The target is antitoxin HipB from Alteromonadales.

Target sequence: MQPALKIIGLNIKLARTKSGFSQAELADKLSVEQSYISRVESGSVAASCERIYEIIHLLGCKASDIFPESKEVETQFNRTEQ

Starting antibody Fv, with heavy (HC) and light (LC) chains each numbered sequentially: VH: QVQLVQSGAEVKKPGASVKVSCKASGYTFTDYAIHWVRQAPGQGLEWMGYIIPLDGATKYHQNFKDRVTMTRDTSISTAYMELSRLRSDDTAVYYCARPLTKGSGNYIFLYWGQGTTVTVSS VL: DIVMSQSPSSLSASVGDRVTITCKSSQSLLDTEANPNWLAWYQQKPGKSPKLLIYWASDRASGVPDRFSGSGSGTDFTLTISSLQPEDFATYYCQQAYNGATFGQGTKLEIK

Folding the sequences together gives this model.
């Protein structure tokens, strides 16, 4: 599980909840399965950038509500194996 | 500018019906629910129900579900609330309200109509 | 329905006073998944429709002066007016938005 996907998923969940959408209602508006929304919110699936902007539009939130600052996820990309 | 403009005051006798209109402007009417809230003289606020203008789906508070009908006409961006079998304790100001956000589960009301006084007296 | 209780029912105060109104819900308004509190505060003047002041317990609506603040979580919530102005004499309502909408009975704030 990647920290970036976890953070983005939790932020989508917060934004969806604050906007008053159920997962089912959001899935319907996006013409996707509710299970897809559930997996995106849990960080199990990576939504495309286009999909995330579509979600931002539907929820009426800001991109900064969804995408963390790069410093919040930078440890994910630090590798010391060599 | 978001506005909700309601129809004028009504005087009714017990047993009659009243239909209040709420015309929305300044936003996409089908994007947000329209809720109805009433306030009896000297009393607090009482939520009655909502309509989703996009598909016409409604949710009514249990206290009103057998007497209230909420409808809309998307061509004129107008919602309606009809209350039947009026009683004297239905005397109140009736408000339409629009939620803060678009999802059907948001019950925090940012914009309110000016109110419609309905008086039920014999 | 979730019951909302406000205290006090009425209050007399002078311009410049700090005023506190409390609101208690019969069950927690904290979202189980996402952590906002589903609590709002409204101001209503005689003959006027309600005006949203505070949402999610502590967020000020646009155009609301910063002397208005909301606090609390779960079941206990507070609206504070830090320095009362002449235009603040009104009735104040709390409202839960966790499951449907239920309003407190109101607090009438009068000039002393």

All structures and binding effects described here are computed, not measured.

## Trial 1: LC 31 and 34

Introducing LC Asp31Glu/Ala34Trp into the starting design greatly decreases its predicted affinity. In CDR-L1, Asp31 originally grazes target Thr17, while Ala34 rests against Leu14 and Thr17 on a target helix. The variant cannot be placed reliably on HipB. Tryptophan may be too bulky here, but this trial does not separate the two changes.

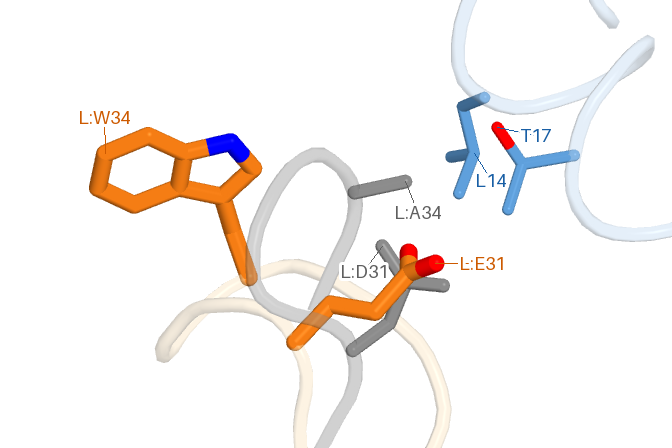
LC Asp31Glu/Ala34Trp laid onto the earlier pose near target Leu14 and Thr17, with old side chains gray, new ones orange and target residues blue. In every panel, a dashed line is a polar contact in that particular model; the text goes by what most predictions agree on, which may be fewer bonds.

## Trial 2: LC 34 and 36

The LC Ala34Val/Pro36Phe variant is expected to bind far more tightly than the starting design. Val34 keeps alanine's contacts with target Leu14 and Thr17 and adds Lys13. Where Pro36 meets only target Lys18, Phe36 also reaches Leu14 and Thr17. The larger hydrophobic side chains probably cover the helix more fully, and both are carried forward.

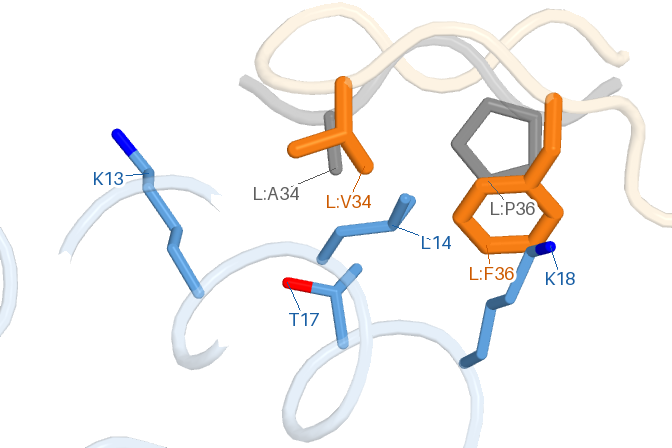
LC Ala34Val/Pro36Phe beside target Lys13, Leu14, Thr17 and Lys18.

## Trial 3: HC 105 and LC 33

The short version for HC Gly105Tyr/LC Glu33Tyr: much worse predicted binding than the best design so far. In CDR-H3, Tyr105 retains glycine's backbone hydrogen bond to target Gly20 and now lies against Gly20 and Ser22. LC Tyr33 touches target Lys13, as glutamate does. The contacts alone do not explain the drop, though losing a negative charge beside lysine may contribute.

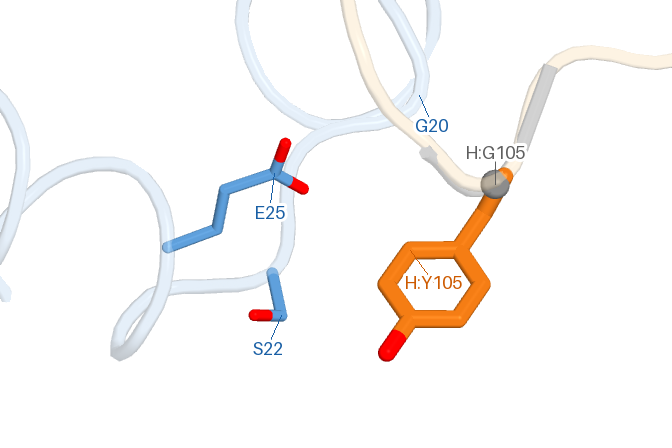
HC Gly105Tyr with target Gly20, Ser22 and Glu25.

## Trial 4: LC 36 and 56

Between the best design so far and the LC Phe36Ser/Trp56Tyr variant, the better predicted binder is the former, by a wide margin. Phe36 covers target Leu14, Thr17 and Lys18, and Trp56 in CDR-L2 also meets Lys18. Shrinking both plausibly removes too much nonpolar surface, although the variant's own contacts are uncertain.

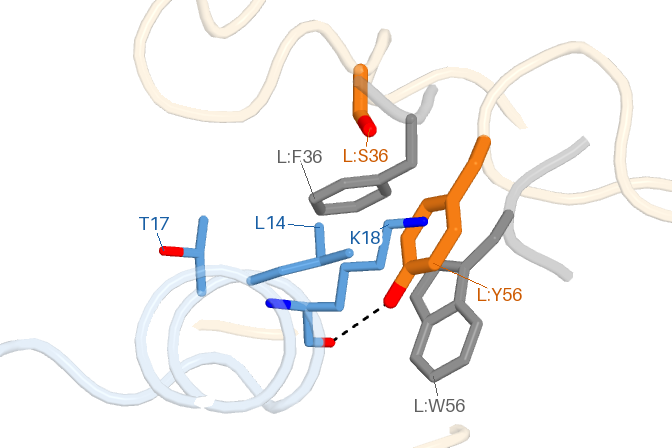
LC Phe36Ser/Trp56Tyr near target Leu14, Thr17 and Lys18.

## Trial 5: HC 103

With HC Gly103Ile, computed affinity falls far below that of the best design so far. Gly103 makes a backbone-to-backbone hydrogen bond with target Ser19. The variant sits differently on HipB, with Ile103 against target Asn11, Leu14, Ala15 and Lys18. The original loop arrangement may have no room for a side chain here.

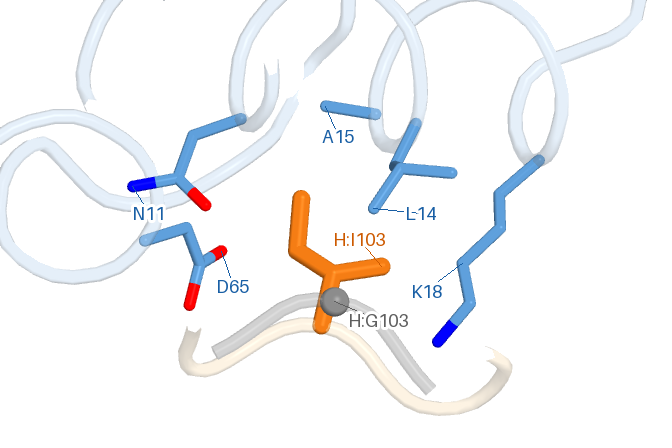
HC Gly103Ile, with the old binder laid onto the new pose, near target Asn11, Leu14, Ala15 and Lys18.

## Trial 6: HC 102

Introducing HC Lys102Trp sharply decreases predicted affinity. Lys102 lies against Phe21 in a target loop, and the variant yields no trustworthy model of the complex. A rigid indole may not fit where a slender, flexible side chain does.

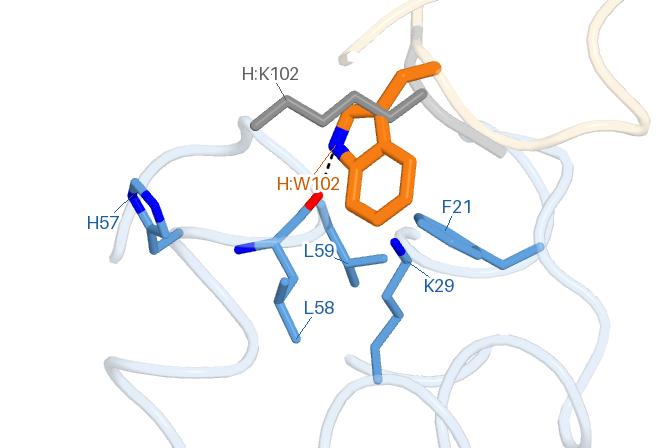
HC Lys102Trp among target Phe21, Lys29, His57 and Leu58.

## Trial 7: HC 102

Taken alone, HC Lys102Tyr is expected to bind far less tightly than the best design so far. Lysine's contact with target Phe21 gives way to an uncertain binding arrangement. Together with the tryptophan result, this suggests that large rings fit poorly here, despite the aromatic neighbor.

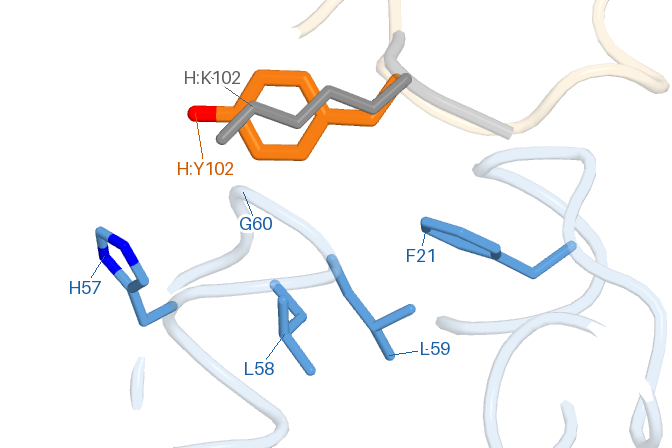
HC Lys102Tyr among target Phe21, His57, Leu58 and Leu59.

## Trial 8: LC 33

The short version for LC Glu33Tyr: worse predicted binding. Both residues touch target Lys13, but only glutamate complements its positive charge, which may account for the difference. The loss is smaller than in trial 3, implying that HC Gly105Tyr adds a cost in that pair.

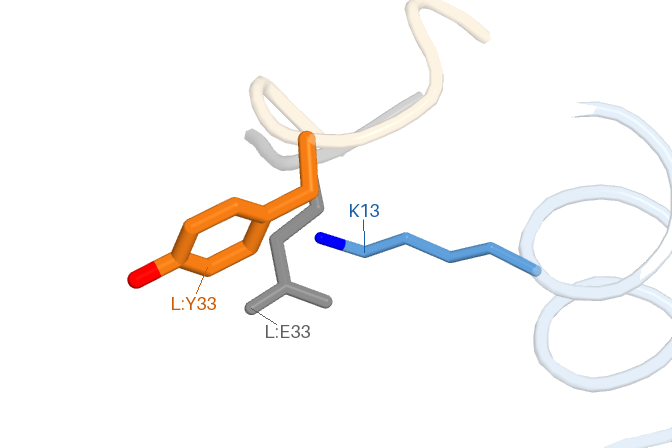
LC Glu33Tyr next to target Lys13.

## Trial 9: HC 102

Of the best design so far and the HC Lys102Gln variant, neither is clearly the better predicted binder. Glutamine preserves the contact with target Phe21, so a flexible, unbranched shape seems to matter more than charge. Lys102 stays.

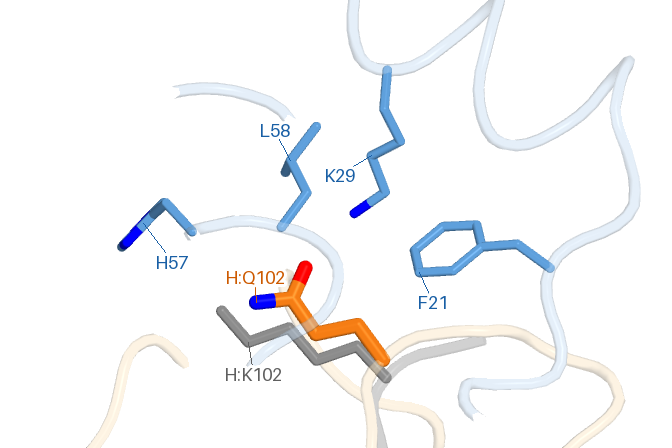
HC Lys102Gln with target Phe21, Lys29, His57 and Leu58.

## Trial 10: HC 104

With HC Ser104Tyr, modelled affinity decreases relative to the best design so far. Ser104 hydrogen-bonds to target Glu25 through both backbone and hydroxyl, and its backbone also bonds to that of target Gly20. Tyrosine leans against Glu25 but keeps only the backbone bond to that residue. The added surface apparently does not repay the lost hydrogen bonds.

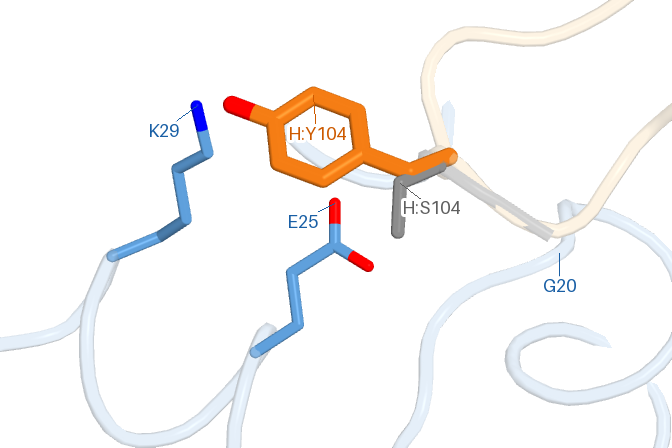
HC Ser104Tyr beside target Gly20, Glu25 and Lys29.

## Trial 11: HC 103

Introducing HC Gly103Arg greatly decreases predicted affinity. Glycine bonds to the backbone of target Ser19, whereas the arginine variant has no dependable placement. As with isoleucine, a side chain may obstruct the close approach of the two backbones.

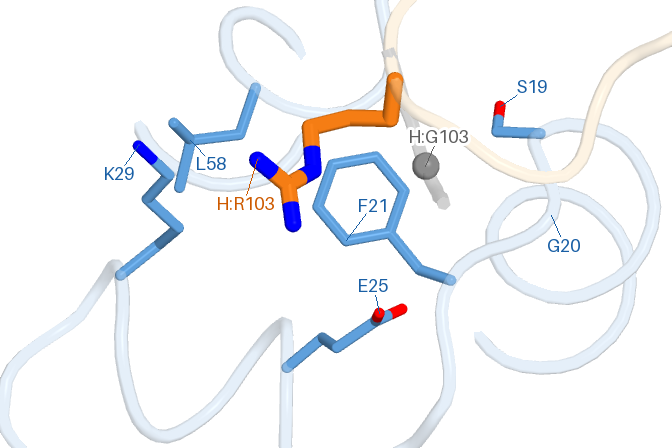
HC Gly103Arg near target Ser19, Gly20, Phe21 and Glu25.

## Trial 12: HC 103

Taken alone, HC Gly103Asn is predicted to bind much less tightly than the best design so far. The complex is too uncertain to show whether the bond to target Ser19 survives. Since branched, long and small polar replacements all fare badly, the loop probably depends on glycine's size or backbone freedom.

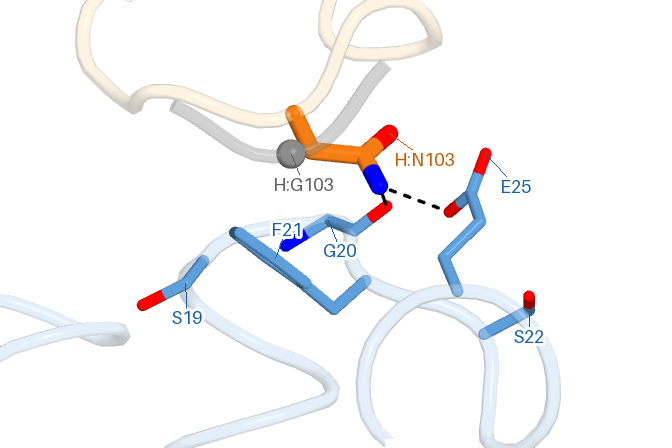
HC Gly103Asn near target Ser19, Gly20, Phe21 and Ser22.

## Trial 13: LC 34

The short version for LC Val34Trp: far worse computed binding. Valine fits against target Lys13, Leu14 and Thr17, while tryptophan leaves the binder without a well-defined position, as in trial 1. This site appears to accept only modest bulk.

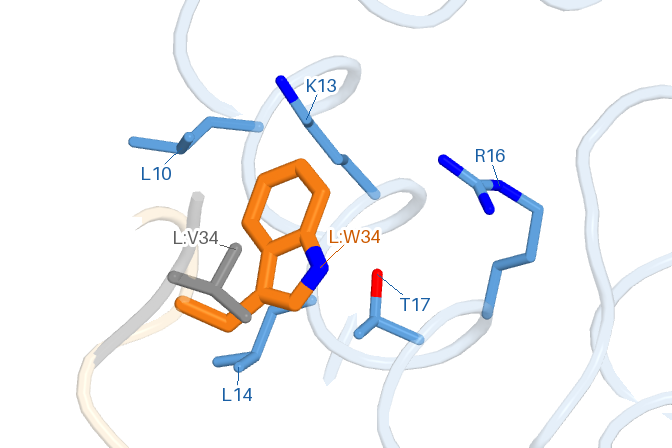
LC Val34Trp laid onto the earlier pose beside target Leu10, Lys13, Leu14 and Thr17.

## Trial 14: HC 104 and LC 36

Between the best design so far and the HC Ser104Asn/LC Phe36Lys variant, predictions strongly favor the former. The variant's contacts cannot be assigned reliably. Asparagine may disturb serine's hydrogen bonds to target Gly20 and Glu25, while lysine replaces the ring beside target Lys18 with a like charge. Either change, or both, could be responsible.

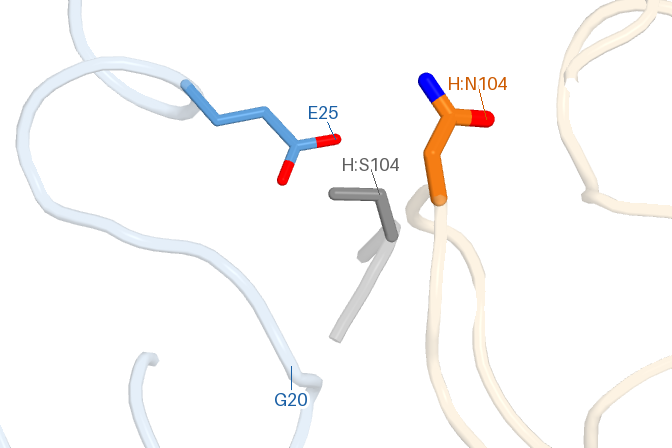
HC Ser104Asn laid onto the earlier pose near target Gly20 and Glu25.

## Trial 15: LC 31

With LC Asp31Glu, predicted affinity increases relative to the best design so far. Aspartate only brushes target Thr17, whereas glutamate settles against it, presumably because it is one methylene longer. The change is carried forward, and it further implicates tryptophan in the loss in trial 1.

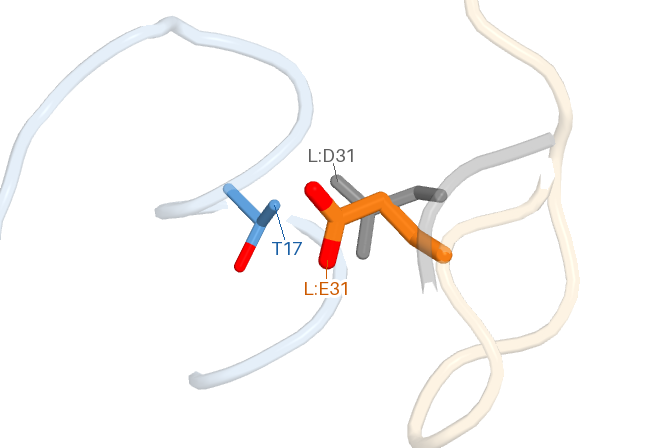
LC Asp31Glu next to target Thr17.

## Trial 16: HC 101

Introducing HC Thr101Gly increases predicted affinity. Thr101 rests on target Ser19 and hydrogen-bonds to its backbone, while glycine hardly reaches it. In exchange, HC Lys102 gains a backbone-to-backbone hydrogen bond with Ser19, and HC Asn106 comes into contact with that residue too. Removing the side chain may let the rest of CDR-H3 seat more closely. This change is also kept.

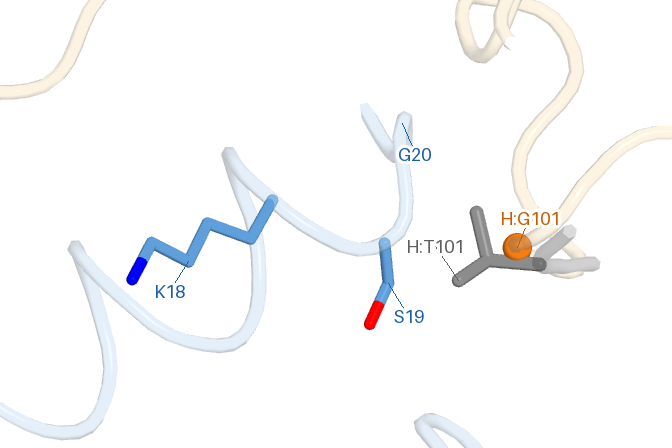
HC Thr101Gly with target Lys18, Ser19 and Gly20.

## Trial 17: HC 105 and LC 99

The HC Gly105Arg/LC Asn99Ile variant is expected to bind about as tightly as the best design so far. Arg105 retains the backbone hydrogen bond to target Gly20 and adds contact with it, without evident benefit. Neither residue at LC 99, in CDR-L3, touches the target consistently. The pair is not adopted.

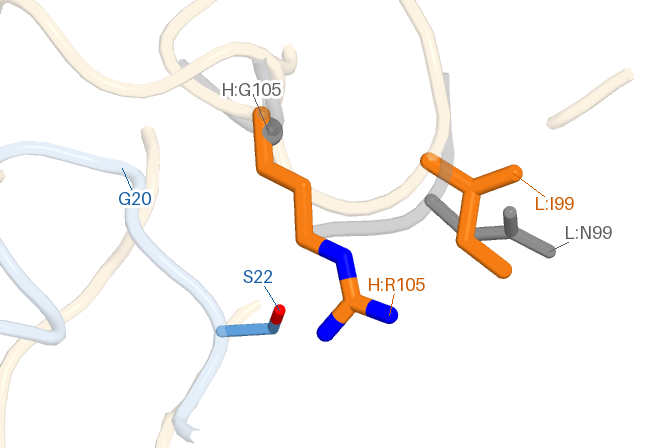
HC Gly105Arg/LC Asn99Ile, shown with target Gly20 and Ser22.

## The resulting design

The best design overall carries LC Asp31Glu/Ala34Val/Pro36Phe and HC Thr101Gly. It is predicted to bind far better than the starting design, and its interface is modelled with confidence.

Final sequence: VH: QVQLVQSGAEVKKPGASVKVSCKASGYTFTDYAIHWVRQAPGQGLEWMGYIIPLDGATKYHQNFKDRVTMTRDTSISTAYMELSRLRSDDTAVYYCARPLGKGSGNYIFLYWGQGTTVTVSS VL: DIVMSQSPSSLSASVGDRVTITCKSSQSLLETEVNFNWLAWYQQKPGKSPKLLIYWASDRASGVPDRFSGSGSGTDFTLTISSLQPEDFATYYCQQAYNGATFGQGTKLEIK

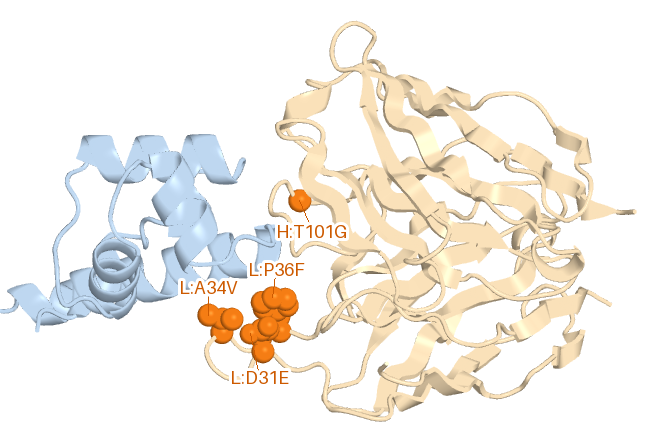
The whole final complex, with HipB pale blue, the binder pale orange and side chains that differ from the start as orange spheres.

## What HipB wants from a binder

Along the target helix from Lys13 to Lys18, the predictions favor a fitted, largely hydrophobic surface: LC Val34 and Phe36 together, supported by LC Trp38 against target Thr17 and Lys18 and by LC Trp56 against Lys18. Glutamate suits LC 31, where it reaches target Thr17, and LC 33, where it forms a salt bridge with target Lys13 in the final model.

Around target Ser19 and Gly20, they favor backbone hydrogen bonds from HC 102 through 105. That means glycine at HC 101 and 103, a flexible lysine or glutamine at HC 102 against target Phe21, and serine at HC 104 to bond with target Glu25. HC Asn106 adds a hydrogen bond to the backbone of target Lys18.

The predictions argue against replacing HC Gly103, placing large aromatics at HC 102 or LC 34, and using tyrosine at LC 33, HC 104 and probably HC 105. Polar replacements for LC Phe36 also look unfavorable, though they appear only alongside other changes.